Client: The target is 3-hydroxyacyl-CoA dehydrogenase type-2.

Target sequence: MVGLVTGGSSGLGCATVERLVQNGASAVILDLPSSDGAALAEKLGSAVVLLAFPQVTSEADVQSAVSLAREKFGKLDLAVNCAGIAVAFKTYNFKKDLPHSLEDFQREHRRNLQRDPPGGGEMGKNEPDADGHRGCIINTASVAAFDGQVGQAAYSASKGGIVGMTLPIARDLAPMGIRVVTIAPGLFSTPLLAGLPEKVRSFLARQVPFPSRLGDPAEFAHLVTSLAENPMINGEVIRLDGAIRMQP

Starting minibinder: MTYEEAKELRELLIKAYPFFADIVAGSDSPKNKYPDSDPNQAELVAFLMKLIIKEYKEELKELEKQQ

A model of the two together, with the target as the first chain:
Amino acid sequence: MVGLVTGGSSGLGCATVERLVQNGASAVILDLPSSDGAALAEKLGSAVVLLAFPQVTSEADVQSAVSLAREKFGKLDLAVNCAGIAVAFKTYNFKKDLPHSLEDFQREHRRNLQRDPPGGGEMGKNEPDADGHRGCIINTASVAAFDGQVGQAAYSASKGGIVGMTLPIARDLAPMGIRVVTIAPGLFSTPLLAGLPEKVRSFLARQVPFPSRLGDPAEFAHLVTSLAENPMINGEVIRLDGAIRMQP
Amino acid sequence: MTYEEAKELRELLIKAYPFFADIVAGSDSPKNKYPDSDPNQAELVAFLMKLIIKEYKEELKELEKQQ
Repeated sequence: MVGLVTGGSSGLGCATVERLVQNGASAVILDLPSSDGAALAEKLGSAVVLLAFPQVTSEADVQSAVSLAREKFGKLDLAVNCAGIAVAFKTYNFKKDLPHSLEDFQREHRRNLQRDPPGGGEMGKNEPDADGHRGCIINTASVAAFDGQVGQAAYSASKGGIVGMTLPIARDLAPMGIRVVTIAPGLFSTPLLAGLPEKVRSFLARQVPFPSRLGDPAEFAHLVTSLAENPMINGEVIRLDGAIRMQP
Repeated sequence: MTYEEAKELRELLIKAYPFFADIVAGSDSPKNKYPDSDPNQAELVAFLMKLIIKEYKEELKELEKQQ
């Protein structure tokens, strides 16, 4: 198995790369030059290669990562987008509650589609297995996309774009044997949260009904590899959040 | 939770909130200040902090009446 992991140098992406290698897979990390990706690739050895670019959103940069996967490892079976849904957020920032224009909205949709198809095109070149399976694309969202819908319709529409496109894209790619799944993680124990005061971290952990703690990045990676191995999971959005809901 | 504990927690959240909001707002910019930060996690944290800051304002009013 050969995976491409965007945002693979830290947090959930790092755990994903580590689990892929532990399971005998190879990985291309696509991340920023300022990341710890080089150290991670060195630690994990020849199974991992880093491709560092200033912006993961560049079509050329993603295309280069896809080409590197074929050049170095001969195929691409899995794409995990941990650099995520927040890039689509530009058109509907917190300070501007409404879409700027129909043209801006259409431009945002085109960008979101471009993120998924480049990995899909390369996977389409694979020989299908006995069931016709060629590859899997896993996108990362946030539980905020679901829980925000109740209180802020325009904001929820902006955040729901990637979630809402999961099933249509899966149906578009189904004739090629390519699956598309979205994970919406809750609160995870990542370097970002490690800097919070313990009282704040403990309080956030208690918002999780069970297991009443922050998620472990290894639990996210476990779901990623489970989704990659289970062909019957397709076109679905999975909350991985311990039943957290964004209300008192 | 006591009045003092609720007040302290709310003050910590107010202090921390702008950092996470800035990560989200800058995450798709060429001049992103926090390129190594996970914007999805920052967004979730910012949203929860905002809700709790609002909720605890009302909680503190109720605890104050019981003093």

Consultant: Every structure and outcome we discuss is a computed prediction, with no experimental measurement behind it.

Client: What does P39I do to the binder?

Consultant: It makes binding more likely, by the model, and becomes the reference. The starting design has no reliable placement on the target, whereas this variant docks with I39, in helix 2, grazing target Y155. So light a contact hardly explains the gain. Proline lacks a backbone NH, so replacing it may help this stretch take a suitable shape.

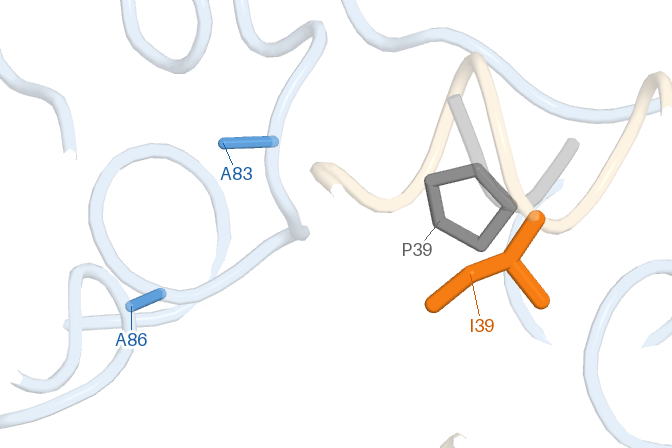
P39I with target A83 and A86, showing the old side chain in gray, the new in orange and target residues in blue. In every panel, a dashed line is a polar contact in that particular model; the text goes by what most predictions agree on, which may be fewer bonds.

Client: How about F19Y, in helix 1?

Consultant: That variant scores below the reference, so F19 stays. Either ring rests on target L192, but binder D36 loses its backbone hydrogen bond to target C82. The added hydroxyl may be a poor match for a nonpolar contact.

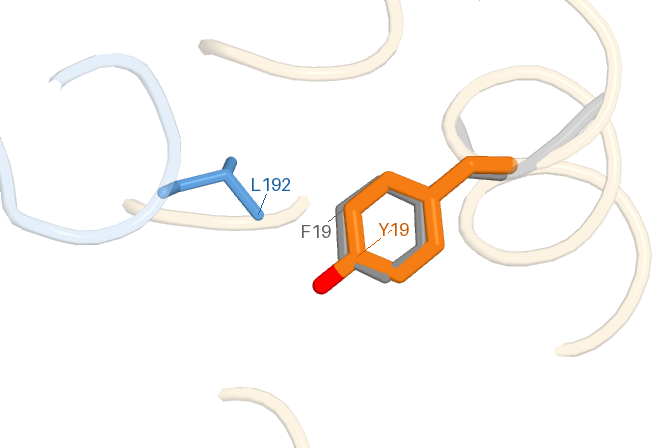
F19Y with target L192.

Client: And P35T, in the binder's loop?

Consultant: The edit is computed to be favorable and joins the reference. Threonine lies against target A83 as proline does, and binder L48 gains contact with target F203. A less constrained loop may let helix 2 settle differently. The bond from binder D36 to target C82 disappears here too, so its loss alone is unlikely to explain F19Y.

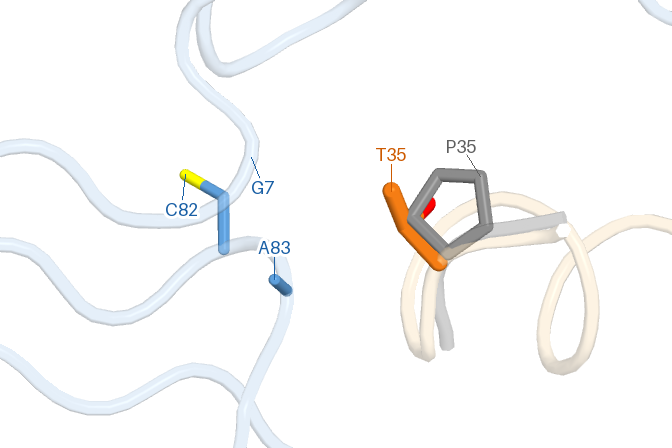
P35T with target G7, C82 and A83.

Client: What happens with A16Y?

Consultant: It is inferior by the score and is dropped. Alanine, in helix 1, only brushes target L196, while tyrosine presses against L196 and P197. Meanwhile binder Q41 loses its packing on target L187. The larger ring may gain local contact at the cost of shifting helix 2.

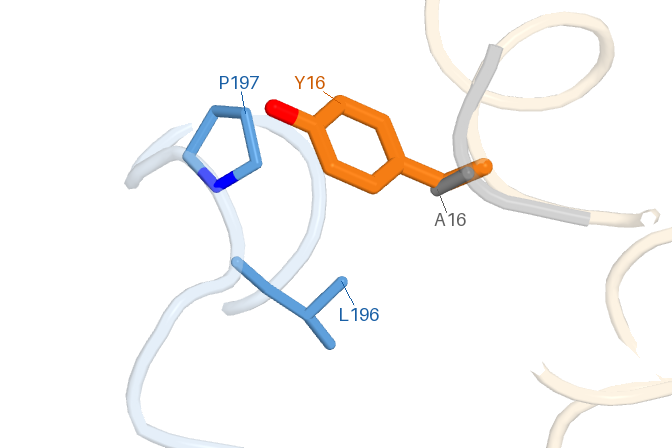
A16Y with target L196 and P197.

Client: What about reversing a charge with K50E?

Consultant: The variant scores level with the reference, which keeps K50. Neither side chain at this helix 2 position engages the target consistently, which probably explains why the charge matters so little.

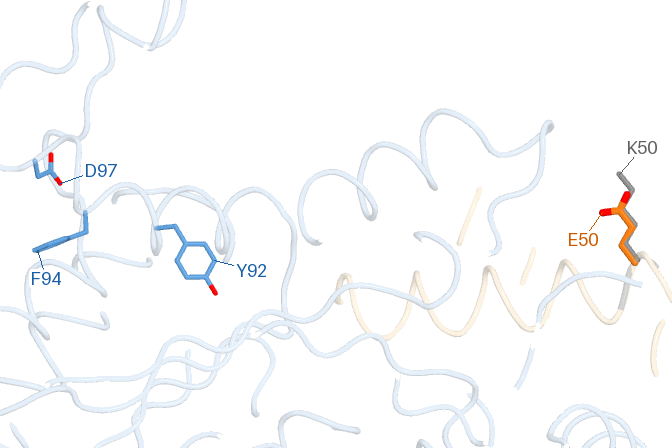
K50E with target Y92, F94 and D97.

Client: How does D28L fare?

Consultant: It is predicted to be tolerated, with no real gain, and is not kept. In the loop, aspartate has no lasting partner on the target, while leucine reaches target A88. Binder S37 also meets target C82, but binder N40 and Q41 lose their packing on target S142 and L187, respectively. These changes may cancel out.

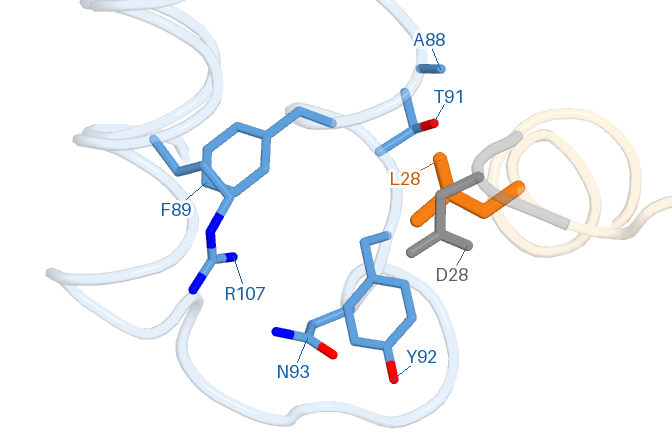
D28L with target A88, F89, T91, Y92, N93 and R107.

Client: And D28E at the same position?

Consultant: Binding is about as likely as before, by the model, so D28 remains. Glutamate carries the same charge one carbon farther out and merely skims target N93.

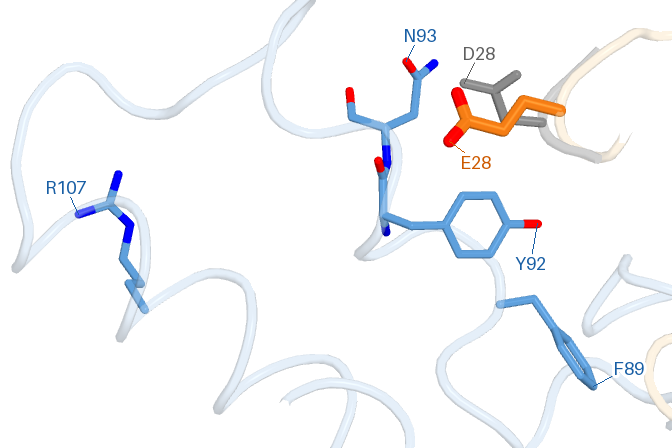
D28E with target F89, Y92, N93 and R107.

Client: What about D28W?

Consultant: It is computed to be neutral, and the reference stands. Like aspartate, tryptophan finds no consistent target contact. With acidic, aliphatic and aromatic residues all scoring alike, position 28 seems to contribute little.

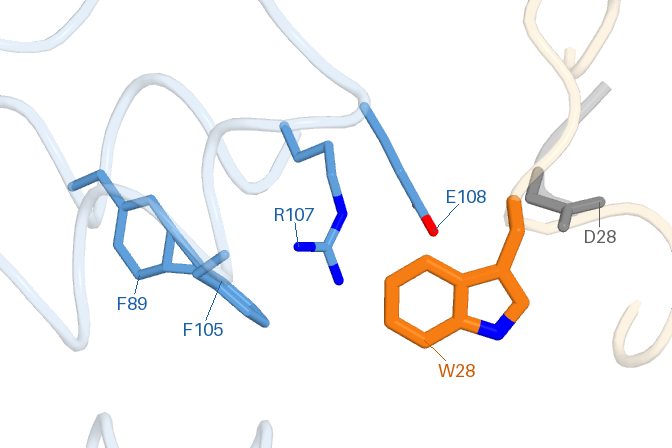
D28W with target F89, F105, R107 and E108.

Client: What comes of A21S, in helix 1?

Consultant: This variant scores about the same as the reference and is left aside. Neither alanine nor serine holds on to the target. Binder D36 stops packing against target G84, at no evident cost.

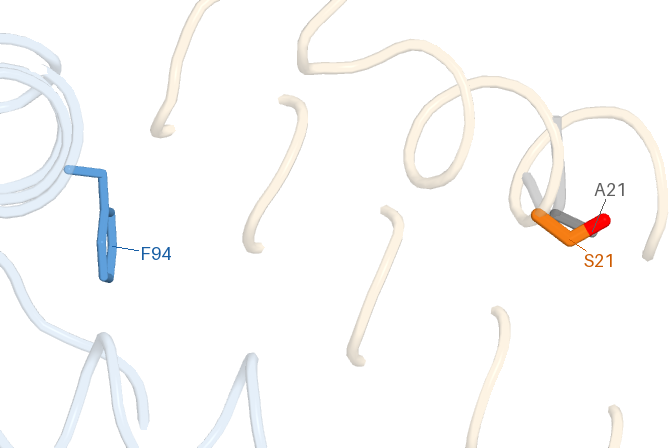
A21S with target F94.

Client: And A42D, in helix 2?

Consultant: It is predicted to be severely damaging, so A42 stays. Alanine sits just within reach of target L192, and with aspartate the binder can no longer be placed with confidence. A likely reason is that a larger, charged group would have to shed water beside a hydrophobic side chain that offers no compensation.

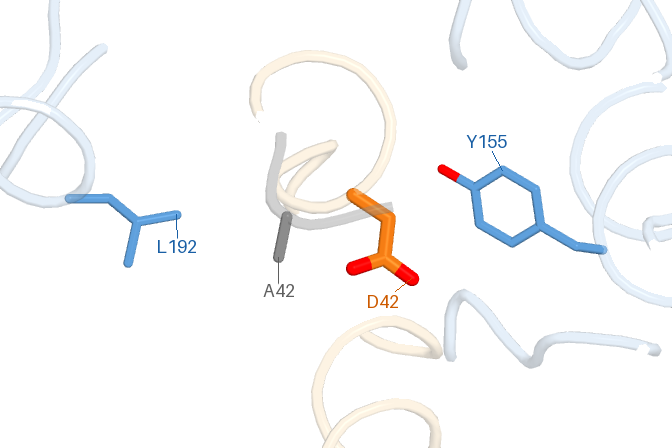
A42D, laid onto the reference's pose, with target Y155 and L192.

Client: How does I52L compare?

Consultant: The variant is less likely to bind, by the model, and is discarded. Isoleucine, in helix 2, rests on target F203. Leucine keeps that contact and adds target Q207, and binder Y56 also reaches F203. However, binder F20, V45 and L48 lose their packing on target L193, L204 and F203, respectively. Simply moving a side-chain branch appears to disturb the wider hydrophobic fit.

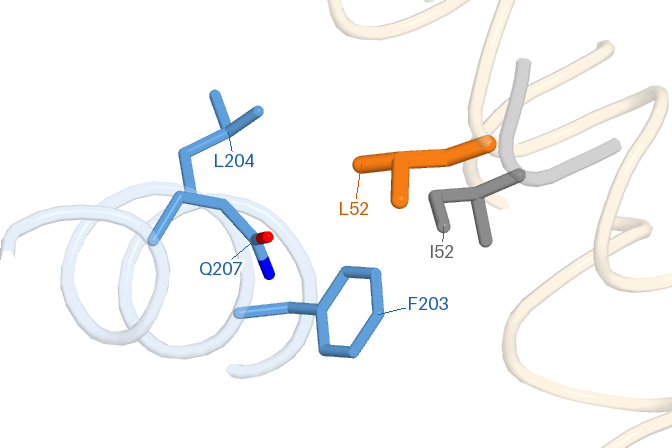
I52L with target F203, L204 and Q207.

Client: What does F47R do?

Consultant: It is superior by the score and becomes the new reference. Phenylalanine, in helix 2, lies against target Q149. Arginine retains that contact, adds target M246 and hydrogen-bonds to the target backbone at D147 and Q247. Its long stem can pack while its tip donates hydrogen bonds to carbonyls, which plausibly explains the gain. Elsewhere, binder S37 picks up target C82, and binder F20 lets go of target L193.

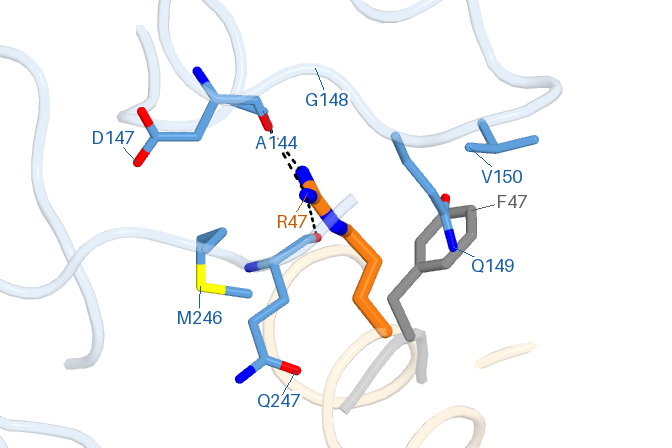
F47R with target D147, Q149, M246, Q247 and neighboring residues.

Client: What about F20V, in helix 1?

Consultant: That edit is computed to be strongly unfavorable, and F20 is retained. Phenylalanine spans target L192 and L196, while valine scarcely reaches L196. Although binder F19 gains contact with L196, binder L9, L12 and L13 lose their packing on target K199, V200 and F203, respectively. The large ring seems to seat much of helix 1.

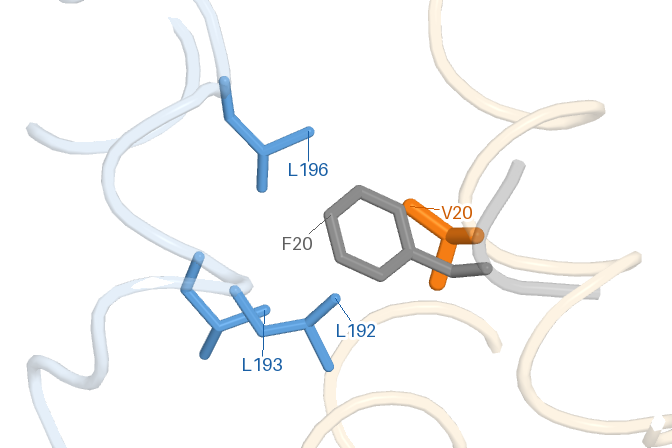
F20V with target L192, L193 and L196.

Client: And I23W, along the same helix?

Consultant: It scores far below the reference and is rejected. Isoleucine makes only glancing contact with target L192, and the tryptophan variant has no dependable docked arrangement. There may be too little room for the ring, though no contacts are available to confirm that.

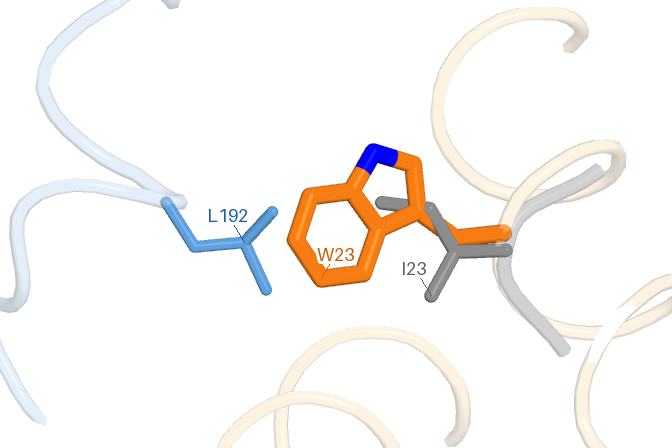
I23W with target L192.

Client: What happens with I52G?

Consultant: It is predicted to be advantageous and enters the reference. Glycine hardly contacts target F203, and binder L48 loses its packing there too. Binder Y56, however, now lies against F203 and hydrogen-bonds to target R206. Glycine usually destabilizes a helix, but here removing the side chain may give Y56 room to settle. I52L also brings Y56 to F203, so that contact alone is not enough. The difference may lie in the R206 bond and in binder V45 staying on target L204, although only the glycine variant also carries F47R.

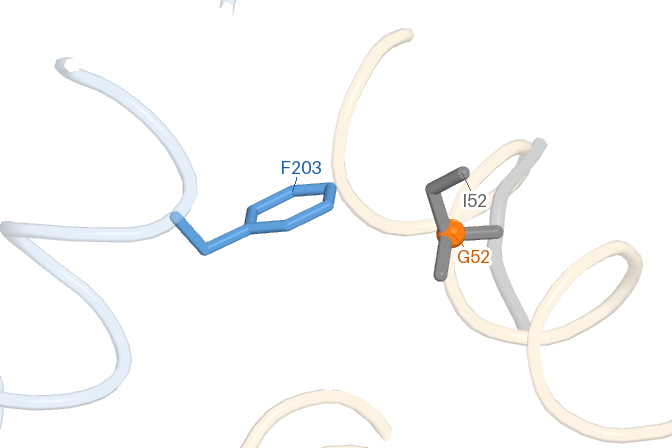
I52G with target F203.

Client: Which design is best overall?

Consultant: The one carrying P35T/P39I/F47R/I52G. It scores far above the start, and its interface is predicted with confidence.

Its sequence is: MTYEEAKELRELLIKAYPFFADIVAGSDSPKNKYTDSDINQAELVARLMKLGIKEYKEELKELEKQQ

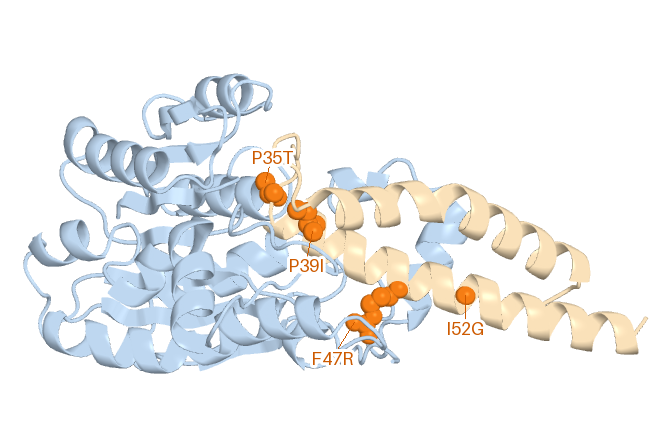
The final complex, with the target in pale blue, the binder in pale orange and the P35T/P39I/F47R/I52G edits as orange spheres.

Client: So what does this target want from a binder?

Consultant: The predictions favor broad hydrophobic cover of target L192, L193, L196, V200, F203 and L204. The binder supplies it through aromatic F19 and F20 and nonpolar L9, L12, L13, V45, L48 and M49, while its L44 covers target V143 and L187. Of these, only positions 19 and 20 are probed by edits, and both prefer phenylalanine to the alternative tried.

They also favor polar groups that meet the target's backbone: binder R47 at D147 and Q247, N40 at A141, and Q41 at G186 and F188. Acidic binder residues E8 and D36 form salt bridges with target K199 and K159, respectively, and binder Y56 links target F203 and R206. Apart from R47, these roles rest on modelled contacts alone. Threonine at binder position 35 and isoleucine at 39 are preferred to proline, and glycine at 52 to isoleucine.

The predictions argue against aspartate at binder position 42, bulky rings at 16 and 23, a hydroxyl on the ring at 19, a shorter side chain at 20 and leucine at 52. The edits tried at 21, 28 and 50 make little difference.